# Reading a nanobody interface, one swap at a time

Target, a tail protein known from metagenomes (this may be one domain of it): MANRMLRWYIEGQIGRPKTEVAGTHTLDVDYIPVRVAMTARIASKGDDSTIVDITADNVSIFSDRPALDSQNVKVWTTIPGNVIRKDSVMRLDIVQVANLTYCRDLTIELELSEA

Starting design, a nanobody (VHH), numbered straight along the chain: QVQLQESGGGLVQAGGSLTLSCAVSGLTVSYYSMGWFRQAPGKEREFVAAIGSGIGDTYYTDSVKGRFTISRDNAKNTVFLQMNSLKPEDTAVYYCAALRPGMGLYYDDPSKYKYWGQGTQVTVSS

Predicted complex (target, then binder):
Amino acid sequence: MANRMLRWYIEGQIGRPKTEVAGTHTLDVDYIPVRVAMTARIASKGDDSTIVDITADNVSIFSDRPALDSQNVKVWTTIPGNVIRKDSVMRLDIVQVANLTYCRDLTIELELSEA
Amino acid sequence: QVQLQESGGGLVQAGGSLTLSCAVSGLTVSYYSMGWFRQAPGKEREFVAAIGSGIGDTYYTDSVKGRFTISRDNAKNTVFLQMNSLKPEDTAVYYCAALRPGMGLYYDDPSKYKYWGQGTQVTVSS
Repeated sequence: MANRMLRWYIEGQIGRPKTEVAGTHTLDVDYIPVRVAMTARIASKGDDSTIVDITADNVSIFSDRPALDSQNVKVWTTIPGNVIRKDSVMRLDIVQVANLTYCRDLTIELELSEA
Repeated sequence: QVQLQESGGGLVQAGGSLTLSCAVSGLTVSYYSMGWFRQAPGKEREFVAAIGSGIGDTYYTDSVKGRFTISRDNAKNTVFLQMNSLKPEDTAVYYCAALRPGMGLYYDDPSKYKYWGQGTQVTVSS
């Protein structure tokens, strides 16, 4: 059985921190997070990274939050994660943005396996 | 513009305790996984402890487990290392460092840390 994928997409420049971007997802059973992919069409410039968070009922799912910097447009991060309960509301936040030019057209994909 | 400044080092007798502090400016501590490393003369810098940016998971090298505790105070933008039951083998310069965002699986690899403090000397006498 294939794992479940949750997807958020933010069109345009990622130009300021913001909570709850691109809507939420509600879980239909218990899941364990597997990995996350963070992809931008255009990289940012500067020394600061674009940092995101995914929360389940306002609690981050990450030990270390995923990020893109000026050197990359895609990362995969494995998540050694705790069980996320049924009916949890999954939310994407932009925690930090880059400092010279912004990345654009950001996709976040969270892979989940049934617990 | 990012500065990490360690303090709290000094001379202490074996069995004693010290608390190291790392005051951070130019970045928000809660957005970064943070680590402590140490270096004795003639040796390579070695991992001591780390705390994750998200839920605050902590990691320790085996020789300090049960004796050292890493923590942070986000309101003060400061990271701490509580060192108990100190041994002469703990004598080193201790460095605070900020992990490159997204490199959490490599918390024990000094080459993945972007920002470093200047270090504080800890000396444990027998």

Every claim about structure or binding here is computed by a prediction model; none is measured in a laboratory.

The site on the target combines strand residues (I51, T77, T78, V95, Q96) with loop residues (D47, D48, S49, the run from S60 to A67, P80 and N82). It offers a few greasy patches, acidic residues, one arginine, and plenty of exposed backbone.

The starting nanobody meets it with all three CDRs. In CDR1, Y31 packs against V95, S33 hydrogen-bonds to D64, and the backbone of S30 bonds to R65. In CDR2, S53, G54 and I55 pair backbone to backbone with S63 and F62, and D57 bonds to S63. In CDR3, P101 rests on S49 and I51, the backbones of G102, M103 and G104 all bond to D64, and the K114 side chain reaches the backbone of D47.

Each mutant below is compared with the reference, meaning the best design so far. The reference begins as the starting design.

## 1. Y32→V

Y32 sits in CDR1, beside Y31. What happens when this aromatic residue becomes a small aliphatic one?

Result: The mutant is a poorer predicted binder, so the reference stays. In the reference, Y32 only grazes the target's Q96. With V32 the model finds no placement it trusts, so there are no new contacts to read. A likely reason is that valine lacks both the ring and the hydroxyl that tyrosine can offer a polar neighbor.

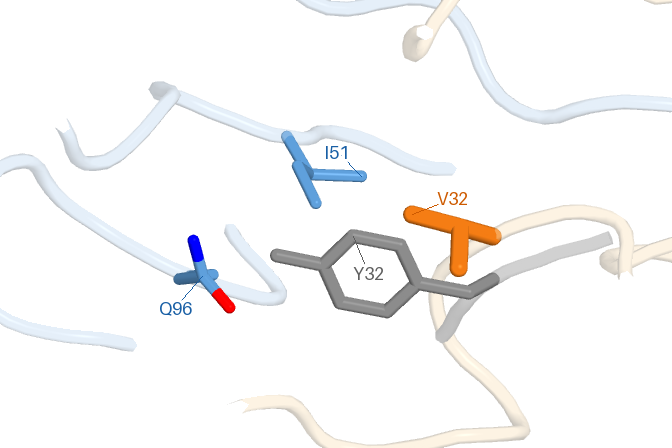
Close-up of Y32→V near target residues I51 and Q96, with the old side chain in gray, the new one in orange and the target in blue. Dashes in these pictures mark polar contacts in a single prediction; the text counts only contacts that most of the models share.

## 2. G54→N

G54 lies in CDR2. Can this position take a polar side chain?

Result: The swap is predicted to weaken binding, and it is dropped. G54 pairs backbone to backbone with the target's S63, and the model has no trustworthy pose for N54. Perhaps the added side chain takes up room that glycine leaves free.

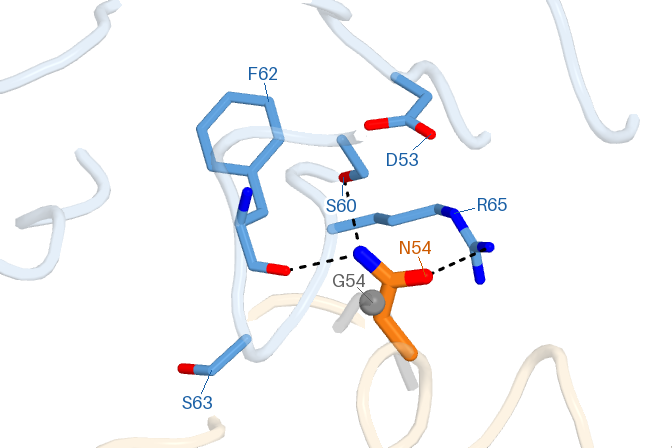
Close-up of G54→N, with target residues S60, F62, S63 and R65 among those drawn.

## 3. L105→G

L105 is in CDR3. What does removing its whole side chain do?

Result: The mutant is predicted to bind far more tightly, and it becomes the new reference. L105 makes only a marginal contact with the target's T78, and G105 makes no steady one. The gains lie elsewhere, all on the target's S63: D57 now packs on it, while Y59 and Y107 hydrogen-bond to it. One inference is that losing a bulky, greasy side chain lets neighboring parts of the binder settle closer.

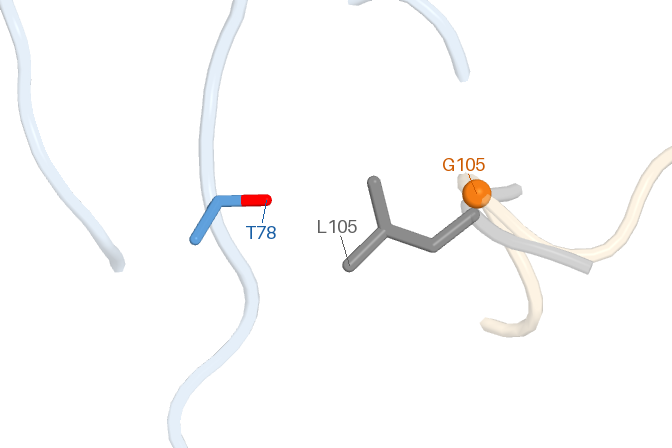
Close-up of L105→G beside target residue T78.

## 4. G52→S

G52 is another CDR2 glycine. Does a small hydroxyl side chain fit here?

Result: Binding is predicted to be much weaker, so the reference is unchanged. G52 lightly touches the target's S63, and S52 leaves the model without a reliable pose. Serine is only a little larger than glycine, so the space here may be tight.

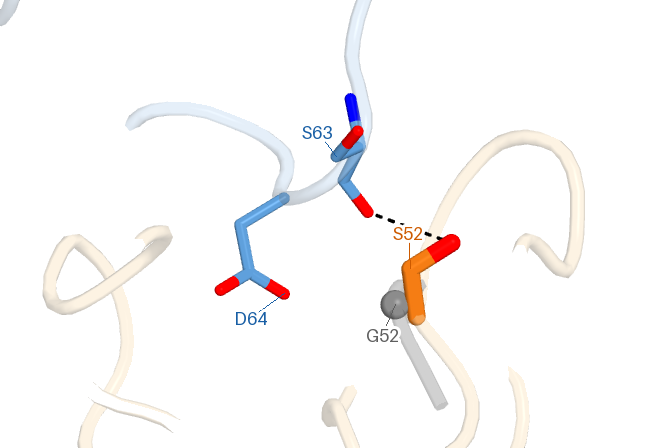
Close-up of G52→S, with target residues S63 and D64.

## 5. K114→N

K114 sits near the end of CDR3. Would a shorter, uncharged polar residue serve as well?

Result: No; this is a far poorer predicted binder, and the swap is not kept. The K114 side chain hydrogen-bonds to the backbone of the target's D47, whereas no confident placement emerges for N114. Asparagine is shorter and lacks the positive charge that plausibly suits a spot beside acidic D47 and D48.

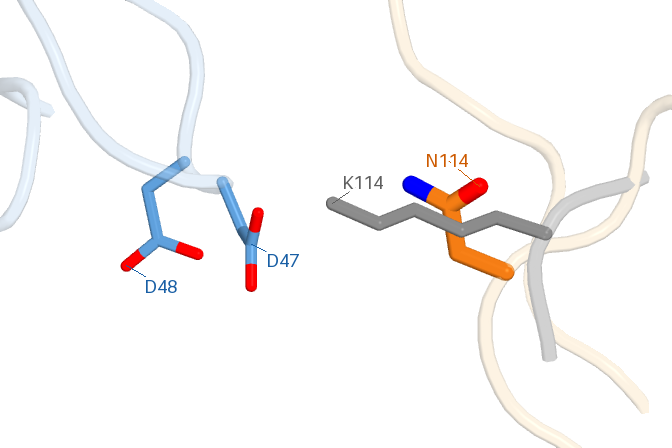
Close-up of K114→N, with target residues D47 and D48.

## 6. I55→R

I55 is in CDR2. What if this greasy residue becomes long and positively charged?

Result: The mutant is predicted to bind more tightly and becomes the reference. I55 packs on the target's F62 and P80 and pairs backbone to backbone with F62. R55 keeps that pairing, packs on S60 and F62, and adds a side-chain hydrogen bond to the backbone of I61. S53 also gains a bond to D64, while D57 loses its bond to S63. Arginine probably suits this spot because it can lie along a surface and still hydrogen-bond.

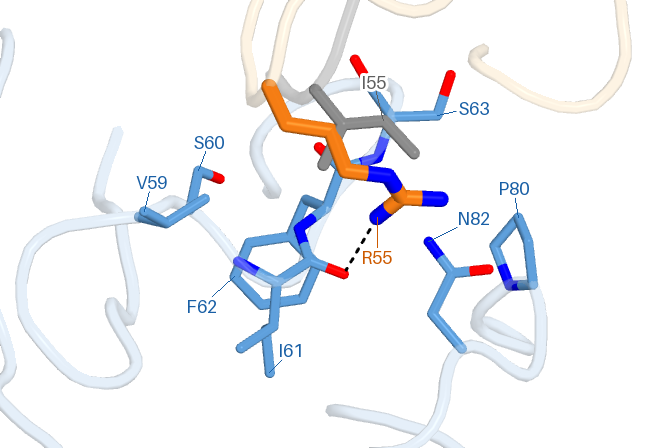
Close-up of I55→R, with target residues S60, I61, F62 and P80 among those drawn.

## 7. G102→A

G102 is in CDR3. Is there room for a single methyl group?

Result: Binding is predicted to weaken greatly, and G102 stays. The backbone bond to the target's D64 survives, and A102 even packs on A67. However, Y107 loses its side-chain bond to the backbone of D64. The extra methyl may crowd this part of the interface, though that one lost bond hardly accounts for so large a drop.

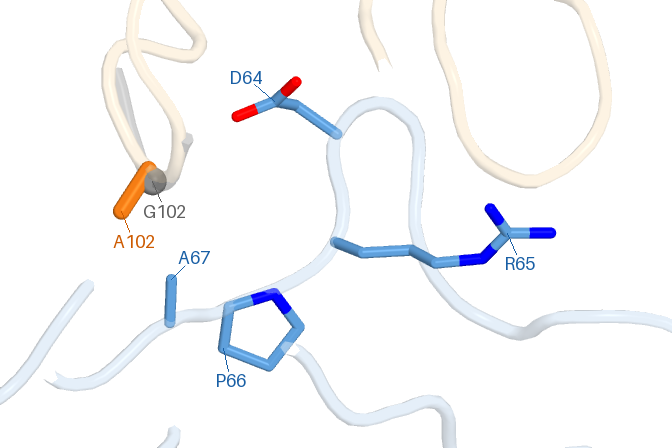
Close-up of G102→A, with target residues D64, R65, P66 and A67.

## 8. P110→E

P110 is in CDR3, away from the target. Can a swap to an acidic residue matter out here?

Result: It is predicted to strengthen binding, and the mutant becomes the reference. Neither P110 nor E110 steadily touches the target. The one listed gain is at G102, whose backbone now pairs with that of the target's R65 as well as bonding to D64. The effect therefore looks indirect, and the contacts do not show how it arises.

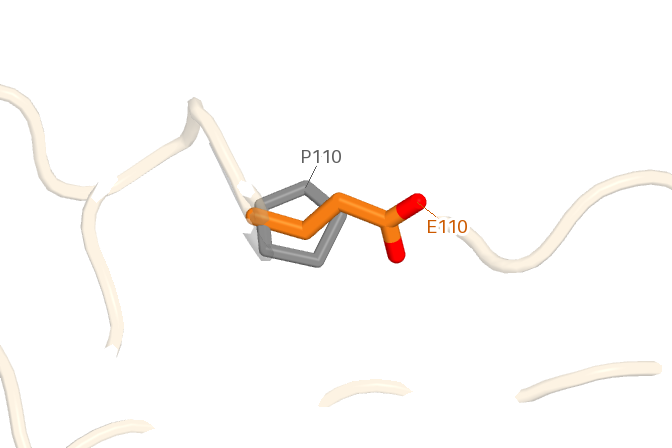
Close-up of P110→E, where no target residue is close enough to be drawn.

## 9. D108→R

D108 is also in CDR3. What does reversing its charge do?

Result: The mutant is predicted to bind about as well as the reference, which stays in place. Neither side chain steadily touches the target, and no other contact changes, which fits the flat outcome.

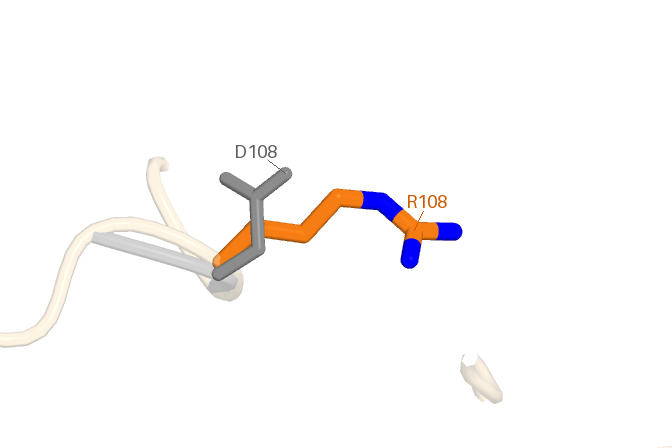
Close-up of D108→R, with no target residue near enough to be drawn.

## 10. K112→A

K112 sits two residues before K114. Can its long, charged side chain be trimmed away?

Result: The mutant is a far poorer predicted binder and is set aside. K112 has no steady contact with the target, and neither does A112. What disappears is at other positions: the packing of Y31 on the target's Q96 and the backbone pairing of G102 with R65. Lysine may help support the binder's own loop, but the contacts cannot confirm it.

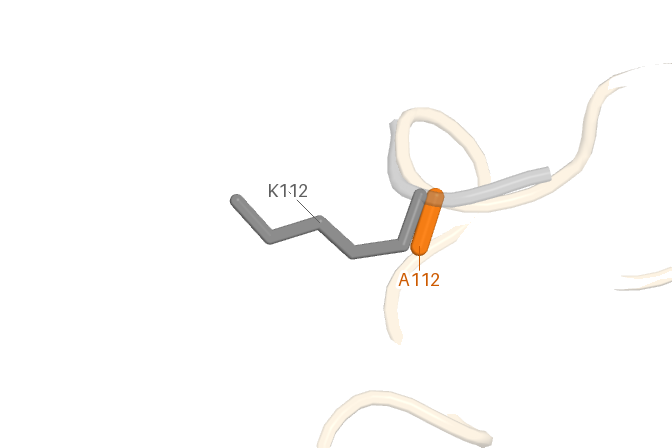
Close-up of K112→A, a position with no target residue close enough to be drawn.

## 11. S111→E

S111 lies between E110 and K112. Does adding a negative charge here change anything?

Result: Predicted binding is essentially unchanged, and the reference is kept. Both S111 and E111 stay clear of the target, and the remaining contacts hold.

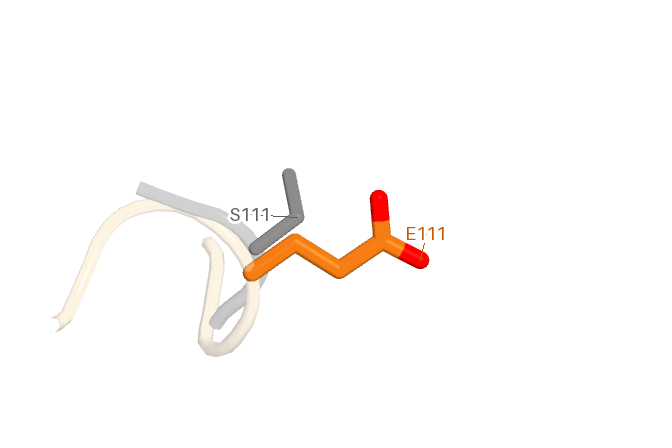
Close-up of S111→E, where no target residue lies close enough to be drawn.

## 12. G102→V

Back at G102: how does a branched aliphatic side chain fare?

Result: It is predicted to bind far more weakly, so the glycine remains. G102 gives up both its backbone bond to the target's D64 and its pairing with R65, and V102 merely brushes A67 and D69. M103 and G104 also lose their backbone bonds to D64, and Y31 no longer packs on Q96. New bonds from R55 and D57 to S63, and from the P101 backbone to S49, do not make up for this. Valine's bulk probably keeps the loop from sitting close.

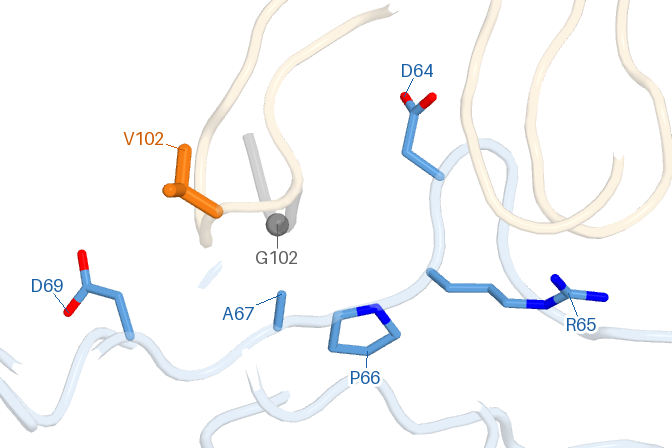
Close-up of G102→V, with target residues D64, R65, A67 and D69 among those drawn.

## 13. G102→F

Could a large aromatic ring at G102 find something to pack on?

Result: The prediction is again much weaker binding, and the reference stands. The backbone bonds of G102 to the target's D64 and R65 have no counterpart, since the model cannot place the F102 mutant with confidence. Size is again the simplest explanation.

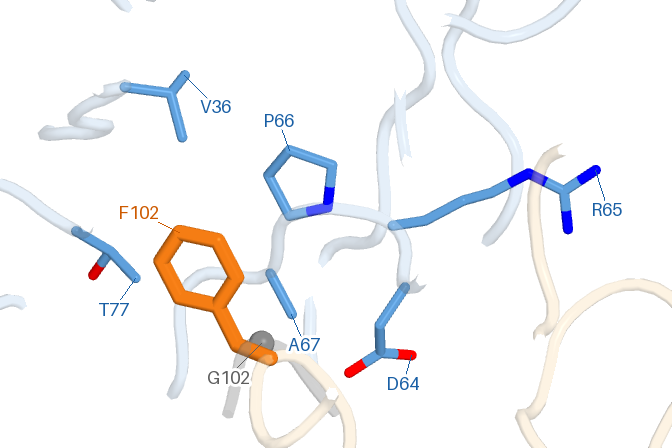
Close-up of G102→F, with target residues D64, R65, A67 and T77 among those drawn.

## 14. G54→F

What of an aromatic ring at G54, in CDR2?

Result: This mutant is a much poorer predicted binder and is not carried forward. G54 pairs backbone to backbone with the target's S63, and F54 yields no dependable pose. As with asparagine here, a side chain of any real size seems unwelcome.

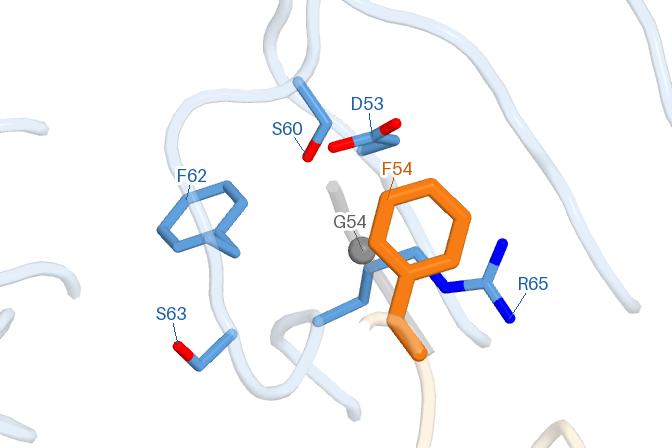
Close-up of G54→F, with target residues S60, F62, S63 and R65 among those drawn.

## 15. D57→E

D57 is in CDR2. Does one more carbon, with the charge kept, make a difference?

Result: Hardly any; predicted binding is about the same, and D57 stays. Both D57 and E57 make only slight contact with the target's S63. Keeping the same charge at a lightly used position plausibly explains the null result.

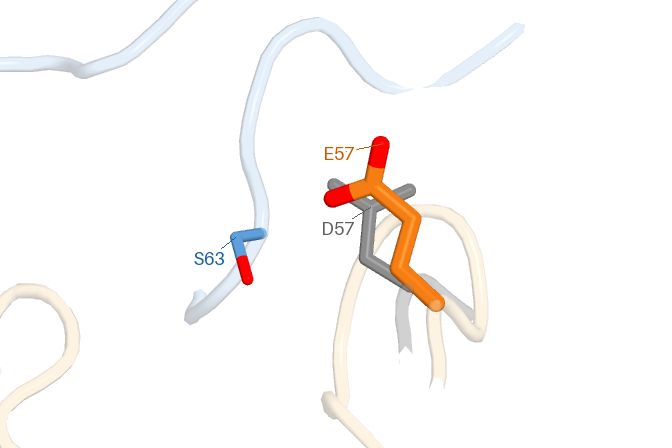
Close-up of D57→E beside target residue S63.

## 16. Y32→F

Y32 returns, this time keeping its ring and losing only its hydroxyl. Is the ring enough?

Result: It appears not, as binding is predicted to be far weaker, and Y32 is retained. In the current reference Y32 hydrogen-bonds to the target's Q96, while F32 barely meets it. G102 also loses its pairing with R65, and Y107 its bonds to the backbones of S63 and D64; D57 packing on S63 is the only gain. The hydroxyl is probably what polar Q96 calls for.

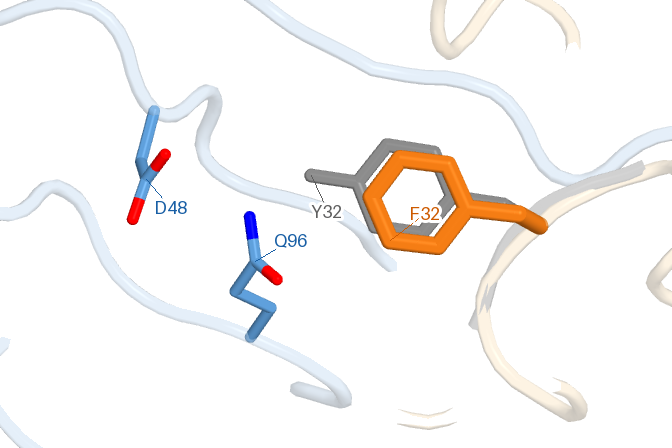
Close-up of Y32→F, with target residues D48 and Q96.

## 17. Y31→N

Next door, can a small polar residue replace the aromatic Y31?

Result: The mutant is predicted to bind more weakly, and the reference holds. Y31 packs on the target's V95 and Q96. N31 still packs on V95 and adds hydrogen bonds to R65 and the backbone of V95, while Y32, R55 and D57 gain packing. Against that, S53 and G102 lose backbone bonds to R65, and Y107 loses its bond to the backbone of S63. Asparagine likely covers the greasy V95 less well than an aromatic ring.

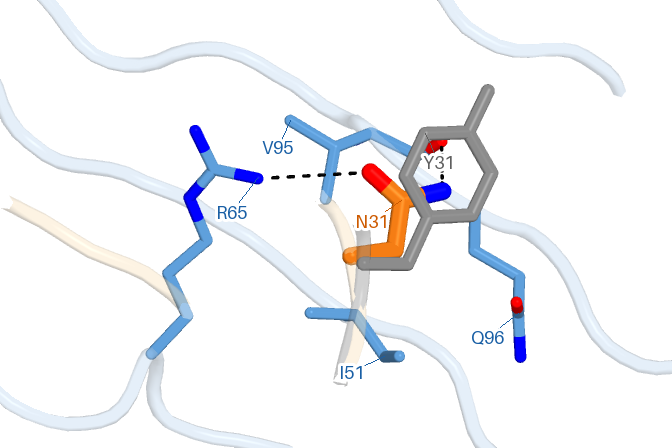
Close-up of Y31→N, with target residues I51, R65, V95 and Q96.

## The best design

The overall best is the reference that carries L105→G, I55→R and P110→E. It is predicted to bind far more tightly than the starting design, with a confidently modelled interface.

Final design: QVQLQESGGGLVQAGGSLTLSCAVSGLTVSYYSMGWFRQAPGKEREFVAAIGSGRGDTYYTDSVKGRFTISRDNAKNTVFLQMNSLKPEDTAVYYCAALRPGMGGYYDDESKYKYWGQGTQVTVSS

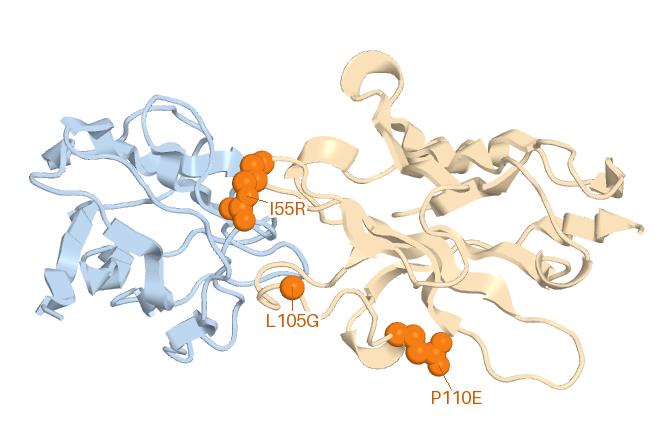
The whole final complex, with the target in pale blue, the binder in pale orange and the side chains that differ from the start shown as orange spheres.

## What this target wants from a binder

The predictions favor a binder that follows the target's S60 to R65 loop closely with its own backbone. S53, G54 and R55 in CDR2, and G102, M103 and G104 in CDR3, do much of this work. Glycine is favored at 54 and 102, where every larger residue tried is predicted to weaken binding, and at 52, where only serine is tested. Glycine is also favored over leucine at 105, though the benefit shows up in contacts made by other residues.

Around this core, particular side chains matter. Position 31 favors an aromatic ring against V95 and Q96. Position 32 favors a full tyrosine, since neither valine nor phenylalanine replaces it. Position 55 favors a long, positively charged residue that packs on F62 and bonds to nearby backbone. Position 114 favors lysine beside D47, judging by one swap. Y59 and Y107 bond to S63 in the final model, but neither is tested directly.

Positions away from the target are harder to read. Glutamate at 110 and lysine at 112 are favored without touching the target, for reasons the contacts leave open. The swaps tried at 57, 108 and 111 change little. Above all, the predictions advise against adding bulk to the close-fitting glycines, and against assuming that a new contact makes up for a lost one.